Shaping a minibinder against an SseB C-terminal domain protein

The starting design is a 71-residue minibinder, with a sheet and a helix, that lays one strand alongside a strand of its target, the enhanced serine sensitivity protein SseB C-terminal domain-containing protein from Listeria monocytogenes. All structures and binding outcomes here come from a prediction model, with nothing measured.

Target sequence: FLEEEMLNIKSGEQLSIGLPENVPRLLENNLITYFEKNQKINSAYLLQILRRQRDKSLLLVVDFNGGEDEFQRMVRELEMSITTEDIFEVISLDTDFSKEITEGKTPIYNKQ

Starting binder: EILEKETIELEDGTVIELWVVPVDIYDLEKGRRYRIYILYVRIRYPNGRVSIYPMWFRSRREALEAMERFQ

Binder residues 22 to 28 make backbone hydrogen bonds along target Gly12 to Ile17. Beside this seam, binder Ile25, Ile36 and Trp56 cover a hydrophobic patch that includes target Leu15, Ile17 and Phe97, while charged residues meet around the rim. Each round mutates the best design so far, the parent.

Round 1 is p.Pro22Leu/p.Tyr40Ser. Binder Pro22 bonds through its backbone to target Gly12, and Tyr40 lies against target Asn8 and Ile9. The pair is predicted to diminish binding, and the parent stays. No reliable pose emerges; losing either proline's rigidity or tyrosine's broad surface could be responsible.

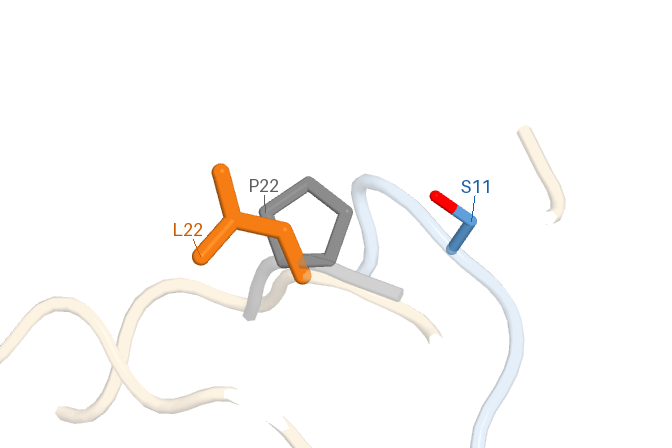
The p.Pro22Leu site near target Ser11, with the old side chain gray, the new one orange and target residues blue, as in all the close-ups. These views use one predicted model apiece and draw its polar contacts as dashes; the text counts only contacts that most of the models share.

Round 2 tries p.Tyr45Phe/p.Ser51Phe/p.Trp56Tyr. Binder Tyr45 and Ser51 have no lasting contact, whereas Trp56 rests on target Ile9, Leu15, Ile49 and Phe97. The predicted effect is positive, and all three carry forward. Tyr56 keeps target Ile49 and Phe97 and hydrogen-bonds to target Glu89, so a ring with a polar tip may suit this border between greasy and charged surface. Binder Phe51 reaches target Phe1, while Phe45 stays clear.

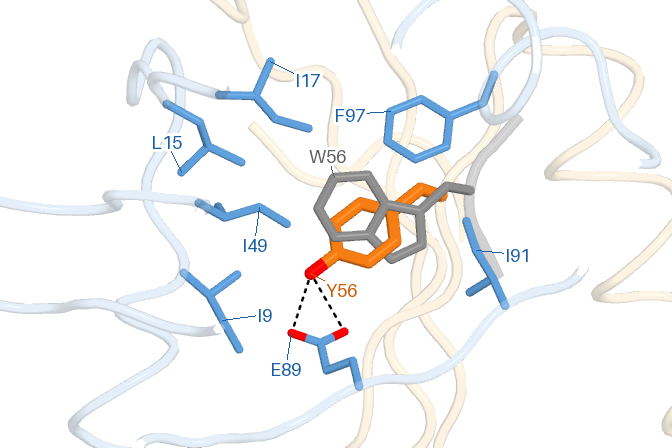
The p.Trp56Tyr site among target Ile9, Leu15, Ile49, Glu89 and Phe97.

Round 3 brings p.Glu1Asp/p.Tyr26Arg/p.Asp27Asn/p.Ile36Val. In the parent, Glu1 touches target Ser11, Tyr26 pairs with the backbone of target Leu15 and Ile17, Asp27 forms a salt bridge with target Lys105, and Ile36 meets target Phe97. The result is a predicted gain and a new parent. Binder Arg26 preserves the pairing and adds contact with target Ser16, and Asn27 trades the salt bridge for a hydrogen bond to target Glu100. Val36 holds its contact and Asp1 mostly lets go. Removing a negative charge near that glutamate may help, though no mutation is tested alone.

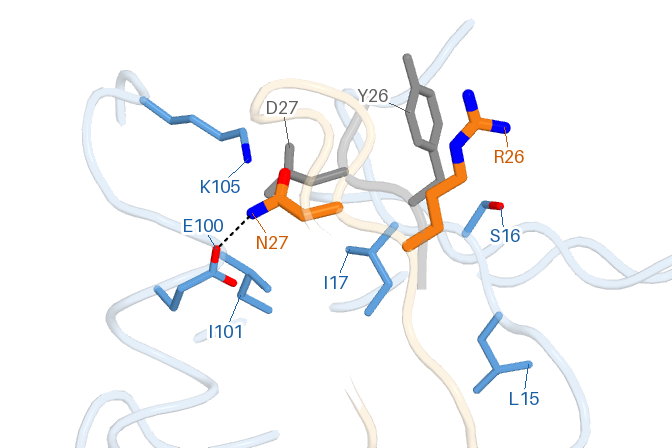
The p.Tyr26Arg/p.Asp27Asn sites with target Leu15, Ser16, Ile17, Glu100 and Lys105.

In round 4, p.Val23Ala/p.Glu29Arg/p.Tyr34Phe alters Val23, which touches target Leu15; Glu29, which bonds to target Lys105 and the Leu19 backbone; and Tyr34, a hydrogen-bond partner of target Glu100. By the model, this variant is far less likely to bind, and it is dropped. It has no dependable pose. Placing arginine opposite a lysine is a plausible cause, but the other mutations also remove packing and a hydroxyl.

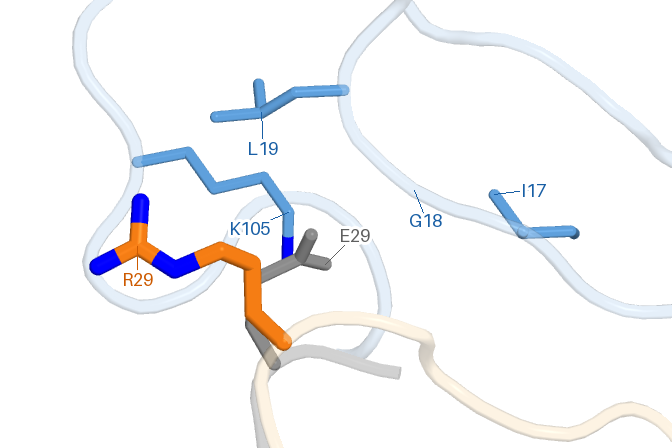
The p.Glu29Arg site beside target Gly18, Leu19 and Lys105.

Round 5 combines p.Pro22His/p.Ile25Trp/p.Tyr40Ile/p.Phe70Ile. Binder Pro22 sits at target Ser11 and Gly12, Ile25 on target Leu15, Ile17 and Phe97, and Tyr40 now on target Leu2 and Leu7; Phe70 grazes target Glu68. A large predicted loss leaves the parent in place. The model cannot settle the complex, perhaps because tryptophan is too bulky for the space beside the paired strands.

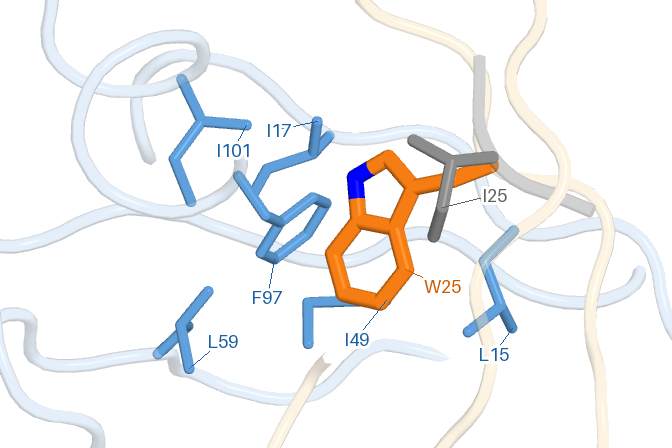
The p.Ile25Trp site among target Leu15, Ile17, Ile49 and Phe97.

Round 6 is p.Val23Leu/p.Asp24Tyr/p.Leu28Met/p.Phe57Pro. Binder Val23, Asp24 and Leu28 line the seam along target Glu13 to Gly18, and Phe57 brushes target Thr95. Together the mutations are predicted to diminish binding sharply, and none is kept. With no trustworthy pose the cause is open, although proline lacks a backbone NH and could disrupt the binder's fourth strand.

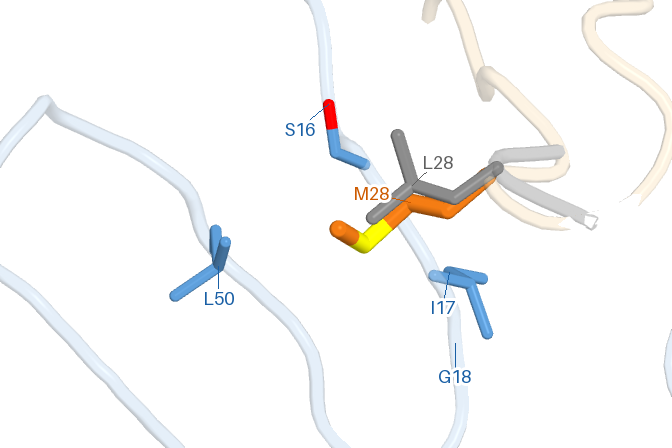
The p.Leu28Met site against target Ser16, Ile17 and Gly18.

Round 7 makes p.Asp1Asn/p.Arg26Lys. Binder Asp1 hardly reaches target Ser11, while Arg26 pairs with the target strand and leans on its Ser16. Predicted binding is essentially unchanged, so the parent stands. Asn1 settles against the serine and Lys26 reproduces the arginine's contacts, as one might expect where the hydrogen bonds belong to the backbone.

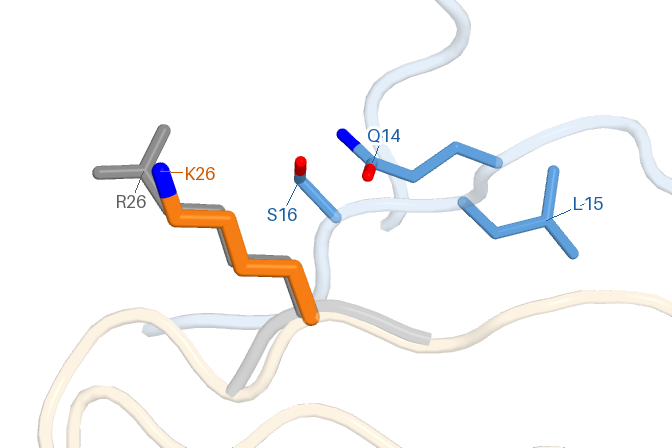
The p.Arg26Lys site alongside target Gln14, Leu15 and Ser16.

Round 8 tests p.Ile25Leu/p.Arg35Ser/p.Ile52Arg/p.Tyr53Glu. Binder Ile25 occupies the hydrophobic patch, Arg35 skims target Gly12, Ile52 nestles against target Leu2, Glu3 and Leu7, and Tyr53 touches target Gln72. The predicted effect is strongly negative, and the set is discarded. No convincing pose remains. Putting charges in place of two packing residues on the fourth strand may be the main cost.

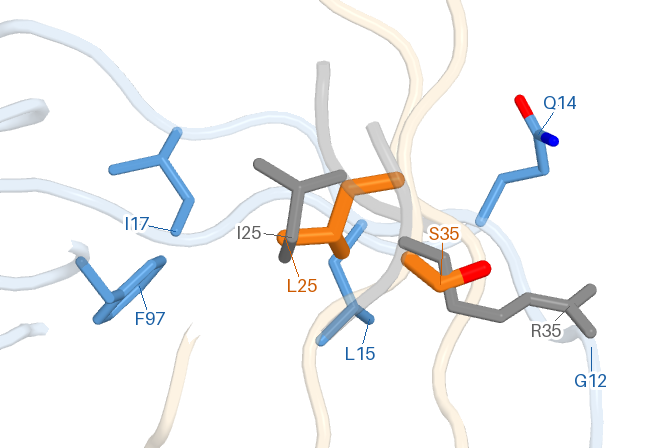
The p.Ile25Leu/p.Arg35Ser sites, with the variant laid onto the parent's pose, near target Gly12, Leu15, Ile17 and Phe97.

Round 9 introduces p.Asp1Tyr/p.Pro22Ser/p.Pro54Tyr/p.Tyr56Trp. Binder Asp1 and Pro22 lie by target Ser11, Pro54 touches target Leu2 and Glu89, and Tyr56 bonds to that glutamate while resting on target Ile91 and Phe97. The model finds binding much less likely, and the parent survives. The pose is uncertain. Tryptophan was accommodated at 56 in the starting design, so the replaced prolines, or crowding between two large rings, are also suspects.

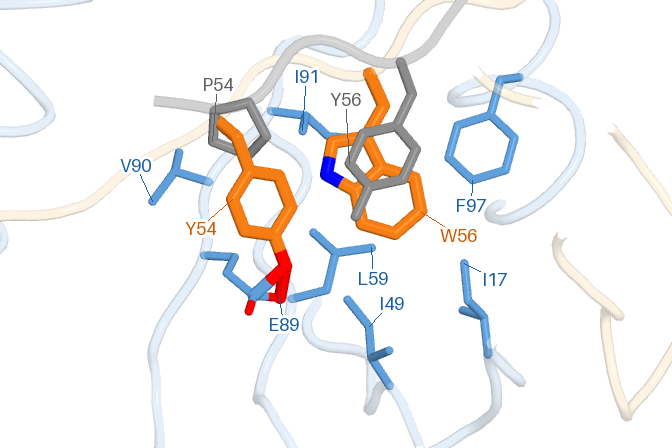
The p.Pro54Tyr/p.Tyr56Trp sites near target Ile49, Glu89, Ile91 and Phe97.

Round 10 makes the single reversion p.Phe51Ser, at a ring that now lies on target Arg76 and Glu79. This is a predicted loss, so phenylalanine stays. Ser51 makes no persistent contact, binder Phe45 comes off target Arg76, and binder Arg49 ends up close to that like charge. The ring seems to earn its place by covering the long side chains of this target helix.

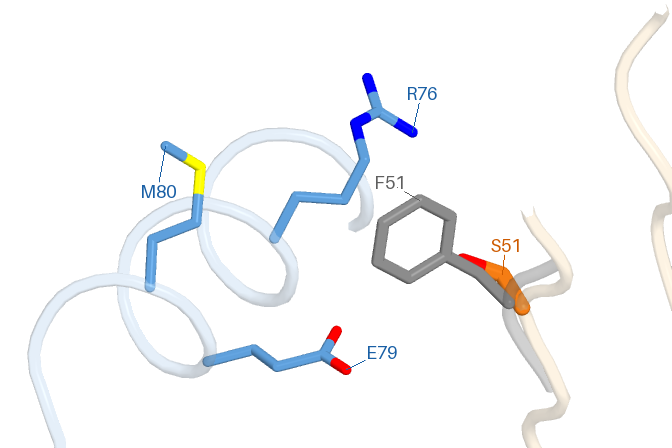
The p.Phe51Ser site facing target Arg76, Glu79 and Met80.

Round 11 pairs p.Ile25Val/p.Arg58Leu. Binder Ile25 contacts target Leu15, Ile17 and Phe97, and Arg58 lies over target Asp96 and Phe97. The pair is predicted to boost binding and becomes the parent. Val25 gives up the phenylalanine but keeps the strand contacts, Leu58 retains both of arginine's partners, and binder Lys30 gains bonds to target Glu100. Valine's liking for strands and leucine's fit against an aromatic ring could each contribute.

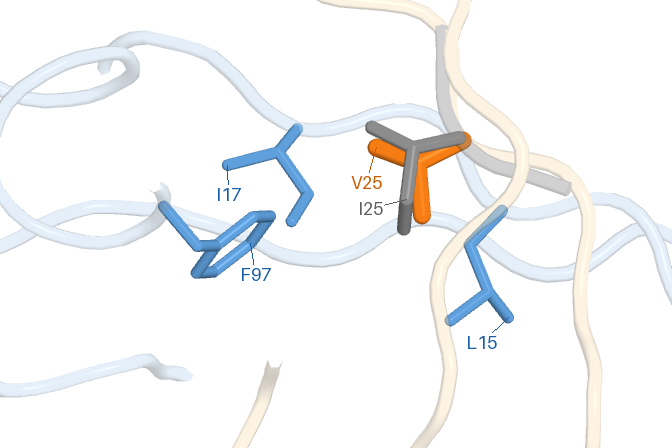
The p.Ile25Val site with target Leu15, Ile17 and Phe97.

Round 12 is p.Tyr53Asp/p.Tyr56Glu, replacing the binder rings that meet target Gln72 and target Glu89, Ile91 and Phe97, respectively. The predicted loss is severe, and both tyrosines stay. The model offers no firm pose. A carboxylate at 56 would face an acid and hydrophobic side chains, probably an unfavorable setting on both counts.

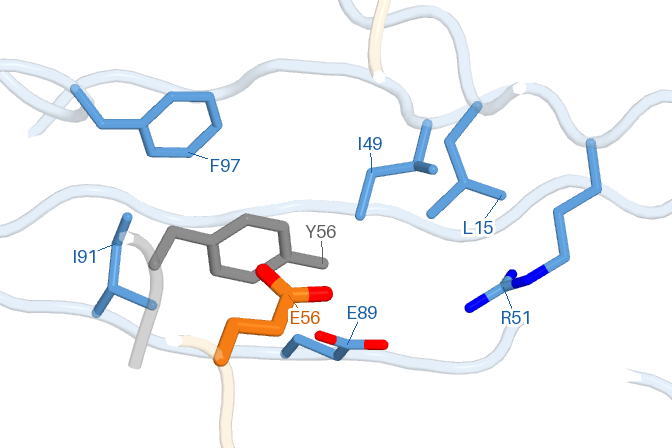
The p.Tyr56Glu site among target Ile49, Arg51, Glu89, Ile91 and Phe97.

Round 13 changes one residue, p.Arg42Leu, where the arginine forms a salt bridge with target Glu4. The predicted effect is neutral, and the parent is retained. Leu42 only grazes target Glu4 and Leu7, while binder Ile2 and Trp19 take over from Tyr40 on target Ile9. The salt bridge appears dispensable, perhaps because nearby packing compensates.

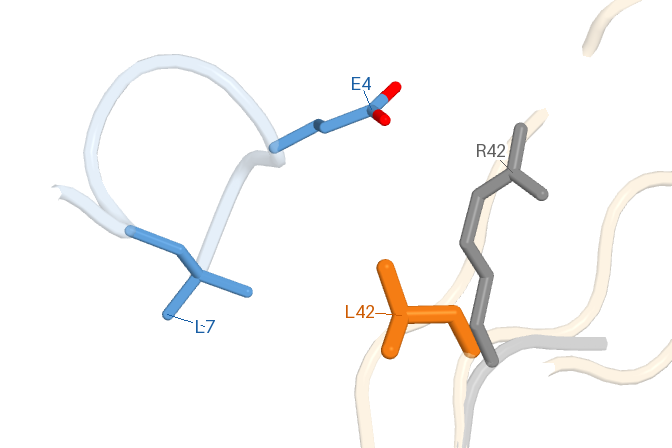
The p.Arg42Leu site beside target Glu4 and Leu7.

Round 14 tries p.Arg33Trp at a binder position with no regular target contact. By the model, binding is about as likely as before, and the mutation is not adopted. Trp33 does reach target Gln14, but a ring against a polar side chain at the margin may offer little.

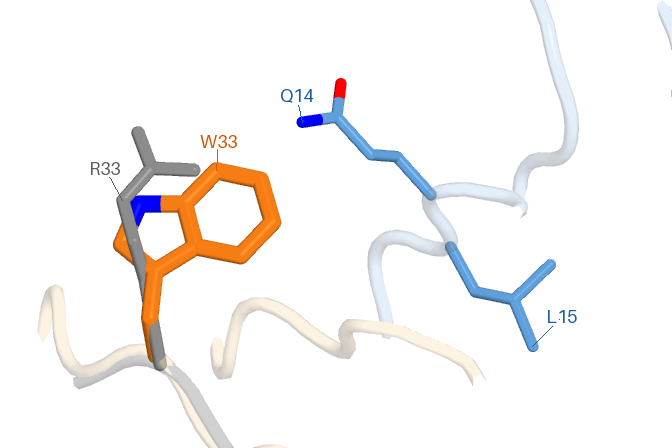
The p.Arg33Trp site near target Gln14 and Leu15.

In round 15, p.Ile52Tyr/p.Tyr56Met replaces the isoleucine tucked against target Leu2, Glu3, Glu4 and Leu7 and the tyrosine bonded to target Glu89. The combination is predicted to diminish binding greatly and is set aside. No pose is assured. Tyrosine may overfill the first site, while methionine supplies neither ring nor hydroxyl at the second.

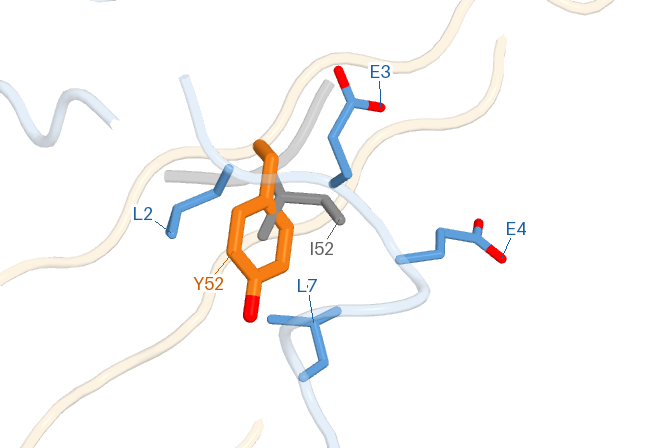
The p.Ile52Tyr site, with the variant laid onto the parent's pose, beside target Leu2, Glu3, Glu4 and Leu7.

Round 16 is p.Val36Pro/p.Tyr53Phe; binder Val36 touches target Phe97, and Tyr53 touches target Gln72. The outcome is a steep predicted loss, so the parent continues. The binder shifts: Pro36 still meets target Phe97, but Phe53 has no stable partner and binder Lys30 loses target Glu100. Proline may distort the third strand, though the missing hydroxyl could matter too.

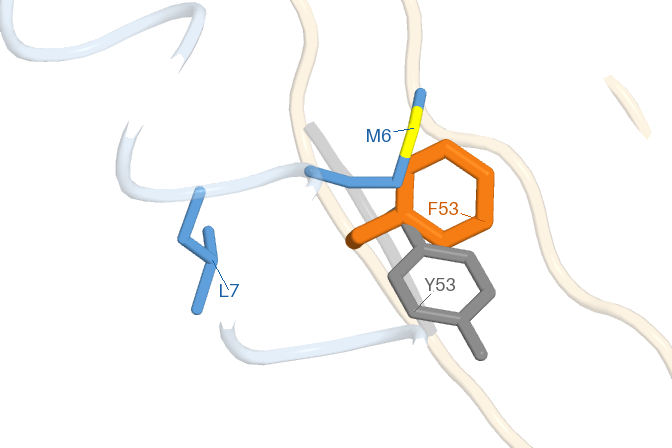
The p.Tyr53Phe site, with the old binder laid onto the new pose, near target Met6 and Leu7.

Round 17 applies p.Arg35Asn/p.Tyr40Leu/p.Arg42Tyr. Binder Arg35 is essentially free, Tyr40 covers target Leu2, Leu7 and Ile9, and Arg42 pairs with target Glu4. Predicted binding holds roughly level, and the parent is unchanged. Leu40 keeps target Ile9, Tyr42 picks up target Leu7, and Asn35 remains free. This corner apparently accepts more than one hydrophobic arrangement.

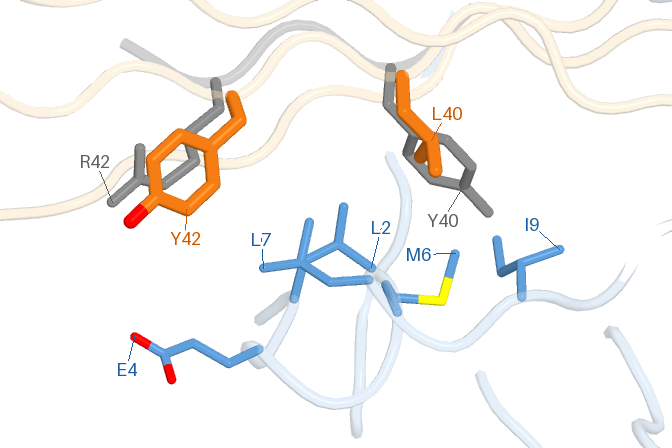
The p.Tyr40Leu/p.Arg42Tyr sites with target Leu2, Glu4, Leu7 and Ile9.

Round 18 tests p.Arg32Asn/p.Tyr56Ile. Binder Arg32 makes a salt bridge with target Glu100, and Tyr56 spans target Glu89, Ile91 and Phe97. The variant is much less likely to bind, by the model, and goes no further. Asn32 still hydrogen-bonds to target Glu100, but of tyrosine's partners Ile56 retains only Phe97, and binder Val25 loses target Leu15. A shorter side chain probably underfills the site, although the lost salt bridge may share the blame.

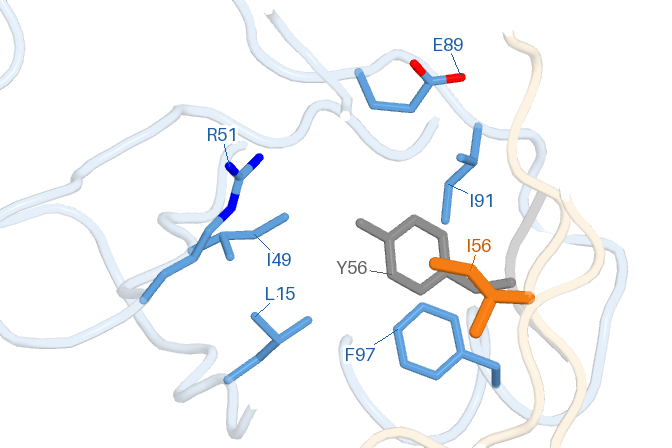
The p.Tyr56Ile site among target Leu15, Ile49, Glu89, Ile91 and Phe97.

Round 19 makes p.Phe70Tyr on the binder's helix, where the phenylalanine only brushes target Glu68. This is predicted to boost binding, and it is kept. Tyr70 rests against target Glu68 and hydrogen-bonds to both it and target Gln72. The added hydroxyl is the only difference, and it likely turns a glancing contact into a specific one.

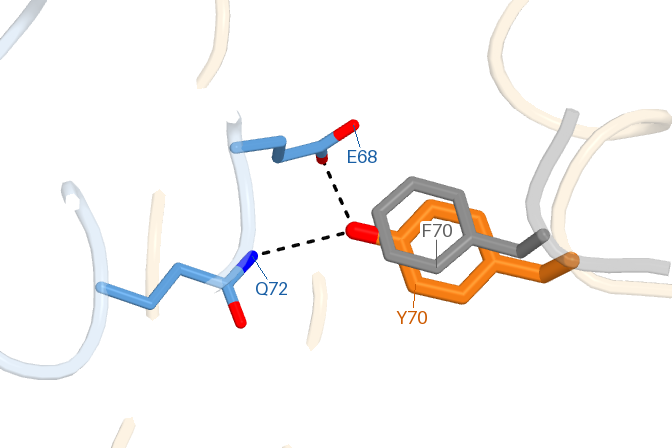
The p.Phe70Tyr site with target Glu68 and Gln72.

That variant is the best overall, carrying the mutations of rounds 2, 3, 11 and 19. It has a confidently modelled interface and a large predicted gain over the start.

Final binder: DILEKETIELEDGTVIELWVVPVDVRNLEKGRRYRVYILYVRIRFPNGRVFIYPMYFLSRREALEAMERYQ

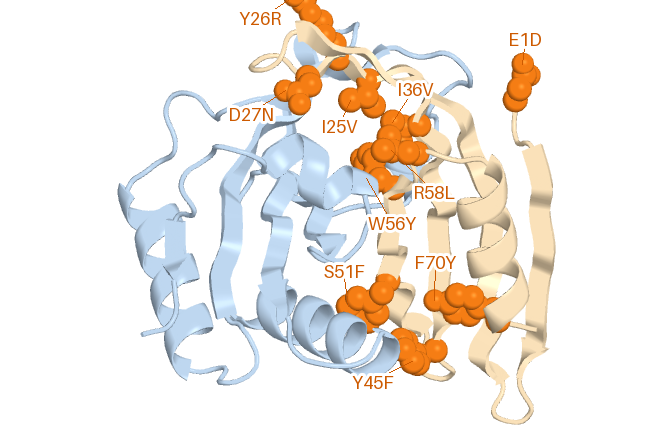
The final complex, with the target pale blue, the binder pale orange and the side chains that differ from the start as orange spheres.

For this target, the predictions favor a binder strand paired along target Gly12 to Ile17, with a compact, branched residue at binder 25 and some freedom at 26. They favor hydrophobic cover for target Phe97 from binder Val36, Leu58 and an aromatic at 56, preferably a tyrosine that also reaches target Glu89. On the target helix spanning Glu68 to Glu79, single mutations support a ring at binder 51 and a tyrosine at 70. The favored design also sets binder Glu29 against target Lys105, Lys30 and Arg32 against target Glu100, and Ile52 against the target's N-terminal segment, whereas binder 33 and 42 look permissive.

The predictions disfavor new prolines in the strands, bulk or charge at binder 25 and 52, and replacing Pro22, Tyr53 or the ring at 56. Those warnings all come from mutations made in combination, so they are less certain than the lessons at 51 and 70.